The binder covered a mixed polar and nonpolar surface on an HTH arsR-type domain-containing protein from Alphaproteobacteria, where a histidine-bearing helical stretch lay beside charged residues near the C-terminus. The binder was a nanobody, numbered here sequentially along its chain and not by an antibody scheme. All structures and binding outcomes below were predicted by computer, and none was measured.

Target sequence: MGCRPSMGSSMQPITPLWEAAEATSVKLRAYAQRQRLMILINLLHGELSVHQLDDATHIGQPALSQQLAMLRSAQLVDSRREAKHVIYSLANDEVRNCVKQIETMFFTA

Starting nanobody: DVQLQASGGGSVQAGGSLRLSCVASQNVSDFTALGWYRQVPGSQRERVALILARLPQVAGSVEGRFTISRDNAKNSIYLQMNNLKPEDSAVYYCRASSLNDYWGQGTQVTVSS

Modelled complex:
């Protein structure tokens, strides 16, 4: 591991809270994009193939595949192959709960 | 405690219509998502229709044939199913979701050719 940032001028001290906030910020940035939110909220309401996600979100290719790749890299979704289709789901209960909170707080019916 | 009561299933010939109803024990406006799902034995449950952010949507396989709606005064969610095909045969479940998920008991739809 390399050096931590110096705490000399306007830089905040590196504390356990600072490290937790940084890690949390990185995860939140993975959620915080219009197309990724559309995908995640749809997956809250059932597993979907890539085709079904395109039908539900109207994102289109290649953007849909690019956003799914980013979500997989951020460990927000998982995929599995079923015959000719790739099926996407939310990665785990932690992600599911986070997406559900986003929906209930900001996406009212 | 929220209860959902599904009804309206039955047997119909291909090309026919059915309307499924789901009555909730509280105001349906209290939920962030309302939907209908279907399942055949041996398969995973599939999403058929969803109202999210007041906007209805249906699966591509039923587009132009199925319509989801709600009636806040009757605390009800509906699935209008037109031009039914044998592949639409399944048990249909309504769902209402907020922080918790609530499911109806299911209603059988059987479409004969």
């Amino acid at each position: 591991m390399g050096c931590r940032p110096s705490m000399g001028s306007s830089m905040q001290p590196i504390t356990p809270l600072w490290e937790a906030a940084e890690a949390t910020s990185v995860k939140l940035r993975a959620y915080a994009q219009r197309q990724r939110l559309m995908i995640l909220i749809n997956l809250l309401h059932g597993e979907l193939s890539v085709h079904q996600l395109d039908d539900a979100t109207h994102i289109g290719q290649p953007a849909l595949s690019q956003q799914l790749a980013m979500l997989r890299s951020a460990q927000l979704v998982d995929s599995r192959r079923e015959a000719k289709h790739v099926i996407y789901s939310l990665a785990n209960d932690e992600v599911r709960n986070c997406v559900k909170q986003i929906e209930t707080m900001f996406f009212t019916a | 405690d929220v209860q959902l009561q599904a009804s309206g299933g039955g047997s119909v010939q291909a090309g026919g219509s059915l309307r499924l109803s789901c009555v909730a024990s509280q105001n349906v406006s209290d939920f962030t998502a309302l939907g209908w799902y279907r399942q055949v034995p041996g398969s995973q449950r599939e999403r058929v229709a969803l109202i999210l952010a007041r906007l209805p949507q249906v699966a591509g396989s039923v587009e132009g044939r199925f319509t989801i709606s709600r009636d806040n005064a009757k605390n009800s969610i509906y699935l209008q199913m037109n031009n039914l095909k044998p592949e639409d045969s399944a048990v249909y479940y309504c769902r209402a979701s907020s922080l918790n998920d609530y499911w109806g008991q299911g209603t059988q739809v059987t479409v004969s050719s």

In the starting model, the target's H45 was surrounded by the binder's A33, Y37, R47, L50 and R95. The binder's T32 and L52 met the target's E103, and R54 reached the target's C-terminal A109. A script chose the swaps, all in the binder, and each mutant was built from the running best and compared with it.

S97L, in CDR3, was predicted to weaken binding. The serine had only grazed the target's H45, and with leucine the model could not place the binder reliably. A branched aliphatic group may have been a poor match for this fairly polar spot, but there were no new contacts to check. The starting design stayed the running best.

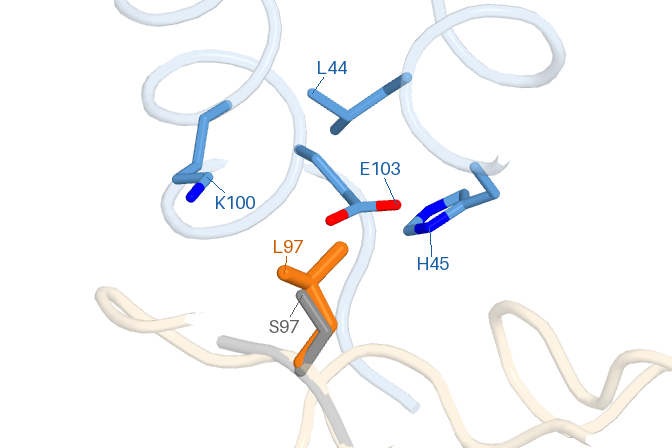
S97L laid onto the earlier pose near the target's L44, H45, K100 and E103, with the old side chain gray, the new one orange and target residues blue. The close-ups each come from a single predicted structure, whose polar contacts are dashed; the description keeps to bonds found in a majority of the models.

The CDR1 swap T32D also lowered predicted binding and was dropped. Threonine had hydrogen-bonded to the target's E103 and rested against both E103 and T104, whereas the mutant had no dependable pose. Aspartate would have put a negative charge beside a glutamate, so repulsion was a plausible cause.

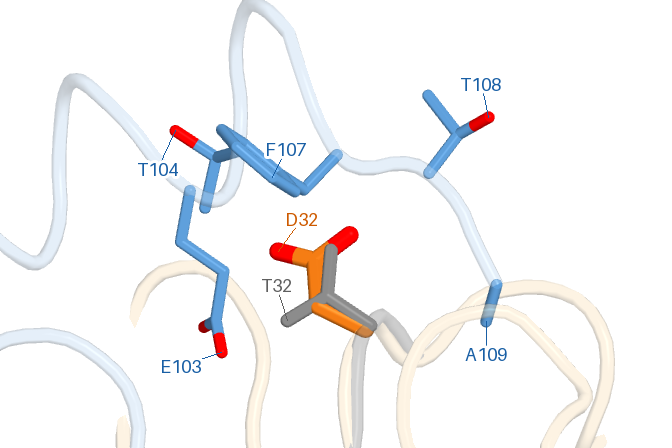
T32D laid onto the earlier pose, with the target's E103, T104 and F107.

L55E, in CDR2, left predicted binding about the same. Neither leucine nor glutamate kept a steady contact with the target, which probably explained why a new charge was tolerated. Elsewhere, the binder's L52 gained packing against the target's H45 while Y37 lost it. The swap was not kept.

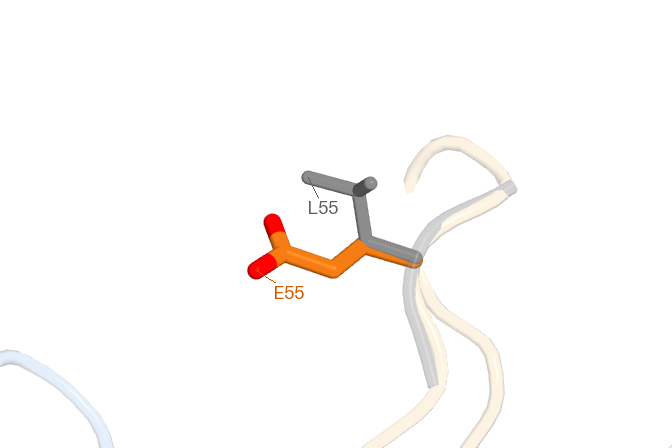
L55E, with no target residue near enough to be drawn.

The next mutant combined R54K in CDR2 with S97T and S98G in CDR3, and was predicted to weaken binding. R54 had lain against the target's A109, while S97 had brushed H45 and S98 had brushed K100 and T104. No convincing complex emerged after the swaps. Lysine shortened one side chain, threonine added a branch and glycine could have loosened the loop, but their effects could not be separated. All three were discarded.

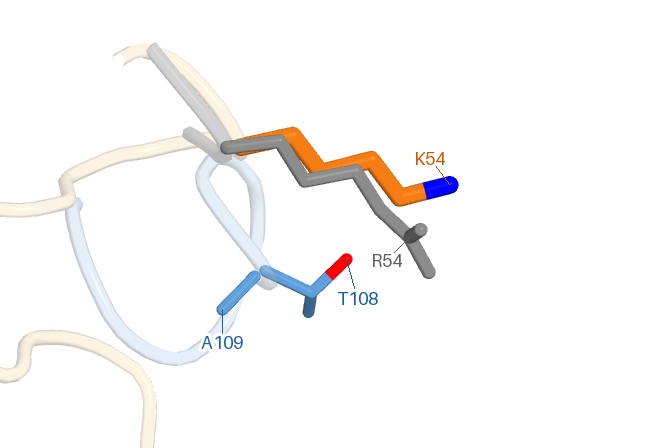
R54K from the combined mutant, with the target's T108 and A109.

Weaker binding was predicted for L52F, in CDR2. Leucine had fitted against the target's I41 and E103, and phenylalanine left the binder's position uncertain. Since both are hydrophobic, shape was the likelier problem: a broad, rigid ring may not have fitted where the leucine did. L52 stayed.

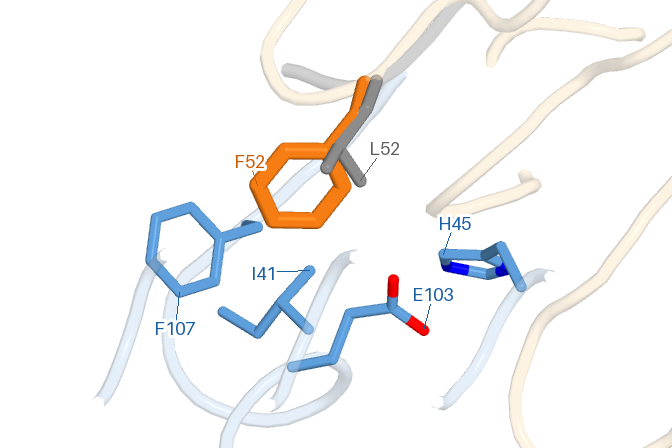
L52F among the target's I41, H45, E103 and F107.

A33T, in CDR1, was predicted to weaken binding as well. Alanine's methyl group had sat directly against the target's H45, and the threonine mutant did not settle into a reliable pose. This suggested little spare room beside the histidine ring, and alanine was retained.

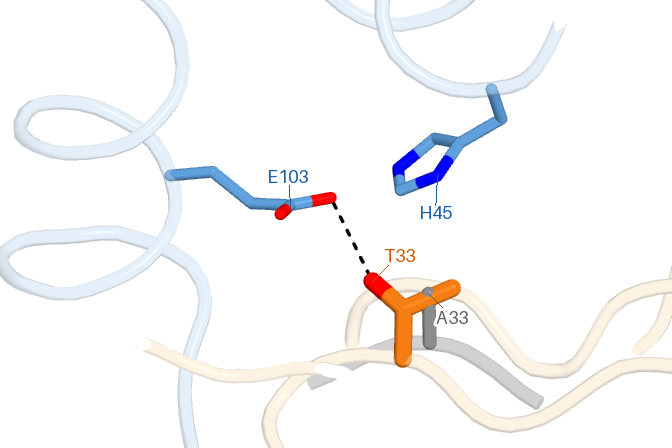
A33T beside the target's H45 and E103.

With T32Y, predicted binding again fell below the running best. Threonine's hydrogen bond to the target's E103 and its packing on T104 gave way to a complex too uncertain to read. Tyrosine still offered a hydroxyl, but at the end of a long aromatic group that was probably too large here. The starting design remained in place.

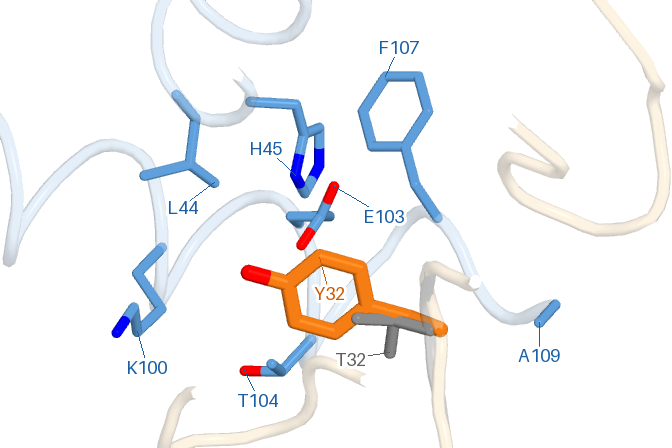
T32Y laid onto the earlier pose, with target residues including K100, E103, T104 and F107.

A mutant carrying A53Y in CDR2 and S97Y and L99S in CDR3 was predicted to strengthen binding. A53 had made no steady contact, but Y53 packed against the target's I41 and F107 and hydrogen-bonded to E103. Y97 went beyond serine's light touch on H45 to lie against L44, H45 and K100, and it too hydrogen-bonded to E103. At position 99, a backbone hydrogen bond to the target's K100 was replaced by a hydrogen bond to T104.

The pose shifted as well. The binder's L52 picked up the target's N42 and H45, and Q57 formed a hydrogen bond to N42 while R47 lost one. T32 came off T104, and Y37 stopped packing on H45. Tyrosine seemed well suited to this surface, with a ring to cover nonpolar atoms and a hydroxyl to donate to the glutamate, although this mutant alone could not assign credit to any one swap. All three entered the running best.

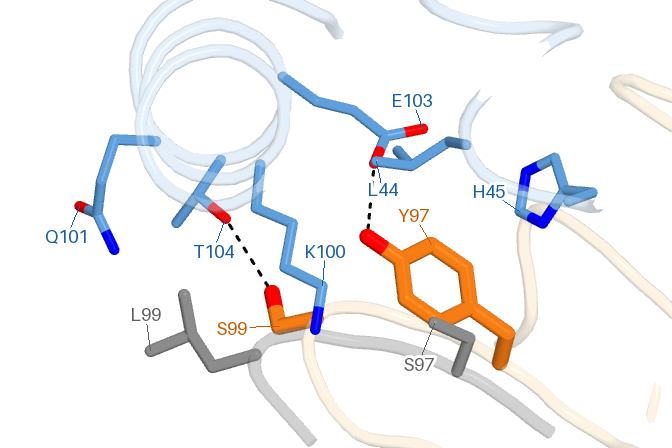
S97Y and L99S, with target residues including L44, H45, K100, E103 and T104.

S98W, in CDR3, brought a further predicted strengthening. In the shifted pose the serine had no lasting contact, whereas tryptophan spread over the target's E103, T104 and A109. The binder's T32 also gained packing on A109, and S99 lost its hydrogen bond to T104. The large indole apparently covered enough open surface to outweigh that loss, and this mutant became the running best.

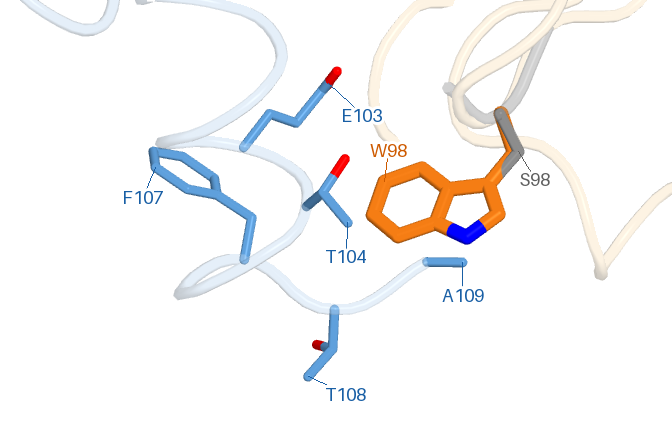
S98W with the target's E103, T104, F107, T108 and A109.

Y97Q, in the same loop, was predicted to weaken binding sharply. Tyrosine had lain against the target's H45 and K100 while hydrogen-bonding to E103, and glutamine gave no trustworthy pose. Glutamine can donate a hydrogen bond but lacks a ring, and the leucine tried earlier had offered neither. Together these results suggested that the position needed tyrosine's combination of flat surface and polar tip. Y97 was kept.

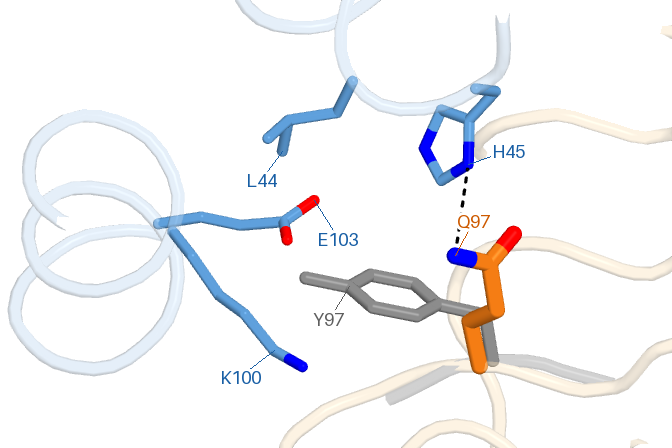
Y97Q near the target's L44, H45, K100 and E103.

For R54V, in CDR2, the prediction was weaker binding. Arginine had only skimmed the target's A109, and valine made no steady contact. So small a change in contacts did not fully explain the result, although arginine's reach and its positive charge near the target's C-terminus may have helped. The running best kept R54.

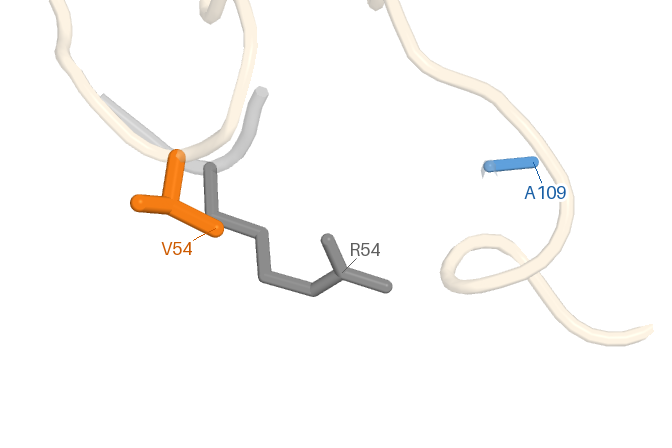
R54V and the target's A109.

A large predicted loss of binding followed the neighbouring swap Y53L. Tyrosine had spanned the target's I41 and F107 and hydrogen-bonded to E103, but with leucine the binder could not be placed with confidence. Leucine preserved hydrophobic character while giving up the ring, the reach and the hydroxyl, any of which could have mattered. Y53 stayed.

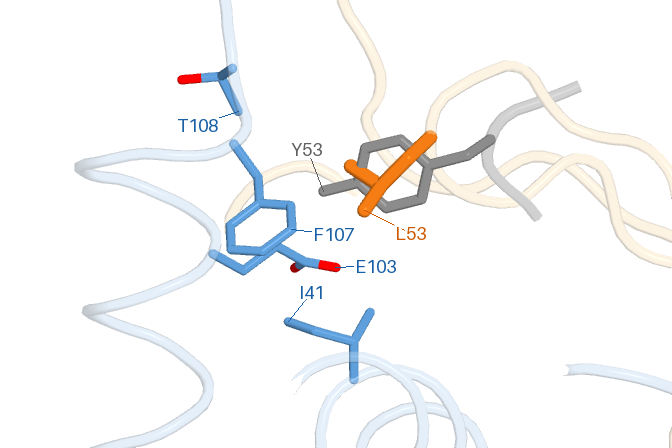
Y53L with the target's I41, E103, F107 and T108.

R95P, at the base of CDR3, was predicted to weaken binding greatly and was dropped. Arginine had both hydrogen-bonded to the target's H45 and packed against it, and the proline mutant had no reliable pose. Proline could not supply that hydrogen bond, and its constrained backbone may also have disturbed the loop carrying Y97 and W98.

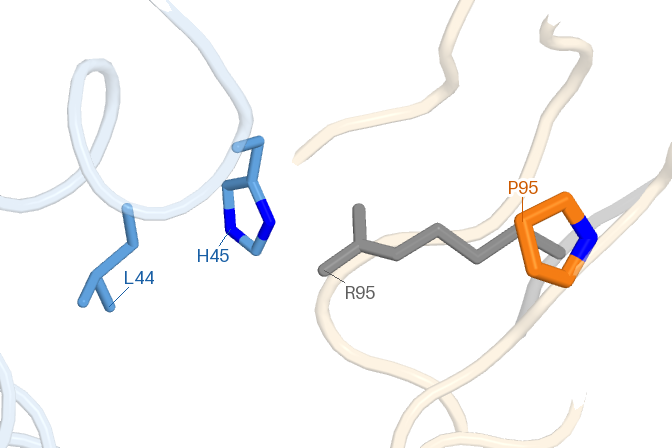
R95P laid onto the earlier pose, beside the target's L44 and H45.

Back in CDR1, T32S was predicted to strengthen binding. By this stage threonine was resting on the target's A109 and no longer hydrogen-bonding to E103. Serine restored that bond, and the binder's W98 gained packing against the target's F107. Removing a methyl group may have let the hydroxyl turn toward the glutamate and left more room for the tryptophan. The swap was carried into the running best.

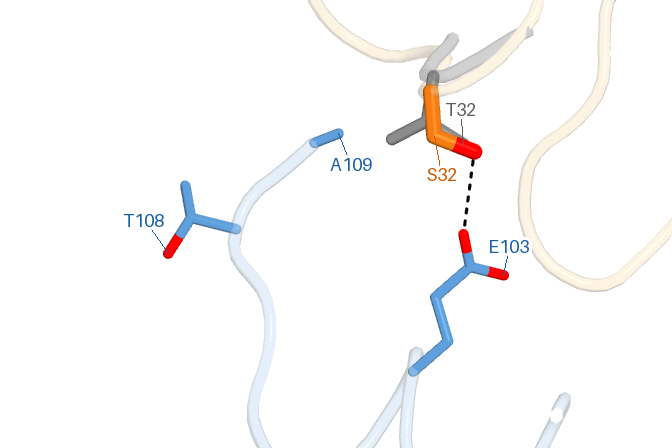
T32S with the target's E103, T108 and A109.

Next door, F31P caused a steep drop in predicted binding. Phenylalanine had made only glancing contact with the target's A109, yet proline left the whole pose in doubt. The lost contact seemed too minor to account for this. More likely, the ring supported the shape of CDR1 or proline distorted its backbone. F31 was retained.

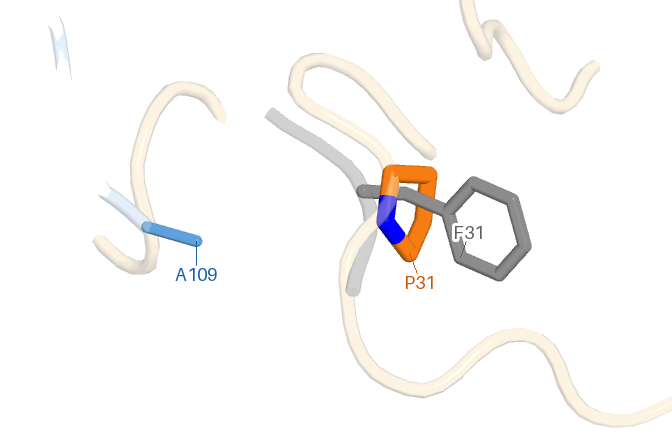
F31P near the target's A109.

S32R was predicted to weaken binding severely. In place of serine's hydrogen bond to the target's E103, arginine bonded to the backbone of E103 and F107 and packed against E103. The binder's Y37 gained a hydrogen bond to the backbone of H45, and Y97 gained packing on E103. However, A33 came away from H45, W98 lost E103 and T104, and the binder's E63 approached the like-charged D55 of the target. The long side chain seemed to have displaced its neighbours, so an opposite charge near the glutamate was not enough. Serine stayed.

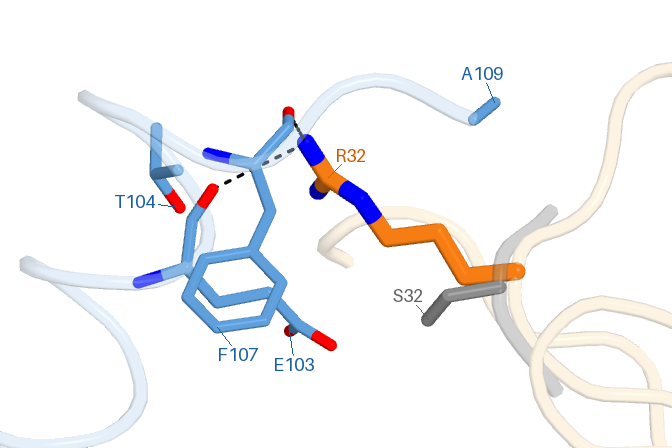
S32R among the target's E103, T104, F107 and A109.

The best design overall carried T32S, A53Y, S97Y, S98W and L99S. It was predicted to bind far more strongly than the starting nanobody, with a confidently modelled interface.

Final nanobody: DVQLQASGGGSVQAGGSLRLSCVASQNVSDFSALGWYRQVPGSQRERVALILYRLPQVAGSVEGRFTISRDNAKNSIYLQMNNLKPEDSAVYYCRAYWSNDYWGQGTQVTVSS

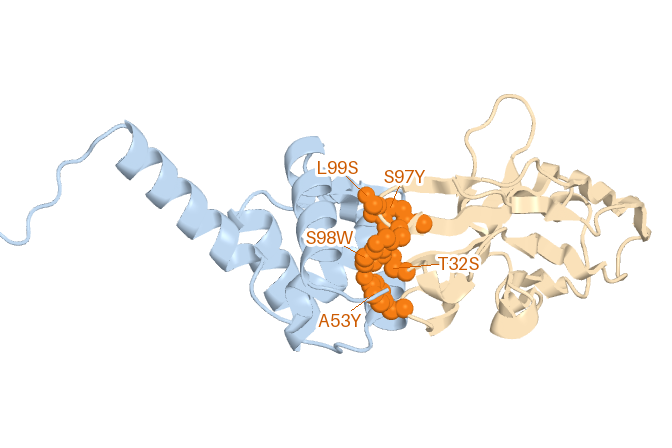
The whole final complex, with the target pale blue, the binder pale orange and the side chains that differ from the start as orange spheres.

The predictions favored a binder that enclosed the target's H45 and offered neutral hydroxyls to its E103. Around H45, that meant a small A33, aliphatic L50 and L52, and hydrogen bonds from R95 to the histidine and from R47 to its backbone, with Q57 bonding to the nearby N42. Around E103, it meant serine at 32 and tyrosines at 53 and 97, whose rings also covered the target's I41 and F107 on one side and H45 and K100 on the other. The target's C-terminal stretch suited a broad tryptophan at 98, along with an arginine at 54 that reached the backbone of A109.

The models disfavored charged or bulky side chains at 32, extra bulk at 33 or 52, nonaromatic replacements for either tyrosine, valine at 54 and proline at 31 or 95. Large aromatic groups were favored where a small residue had left target surface uncovered, while positions already in snug contact did better in the predictions when they stayed compact.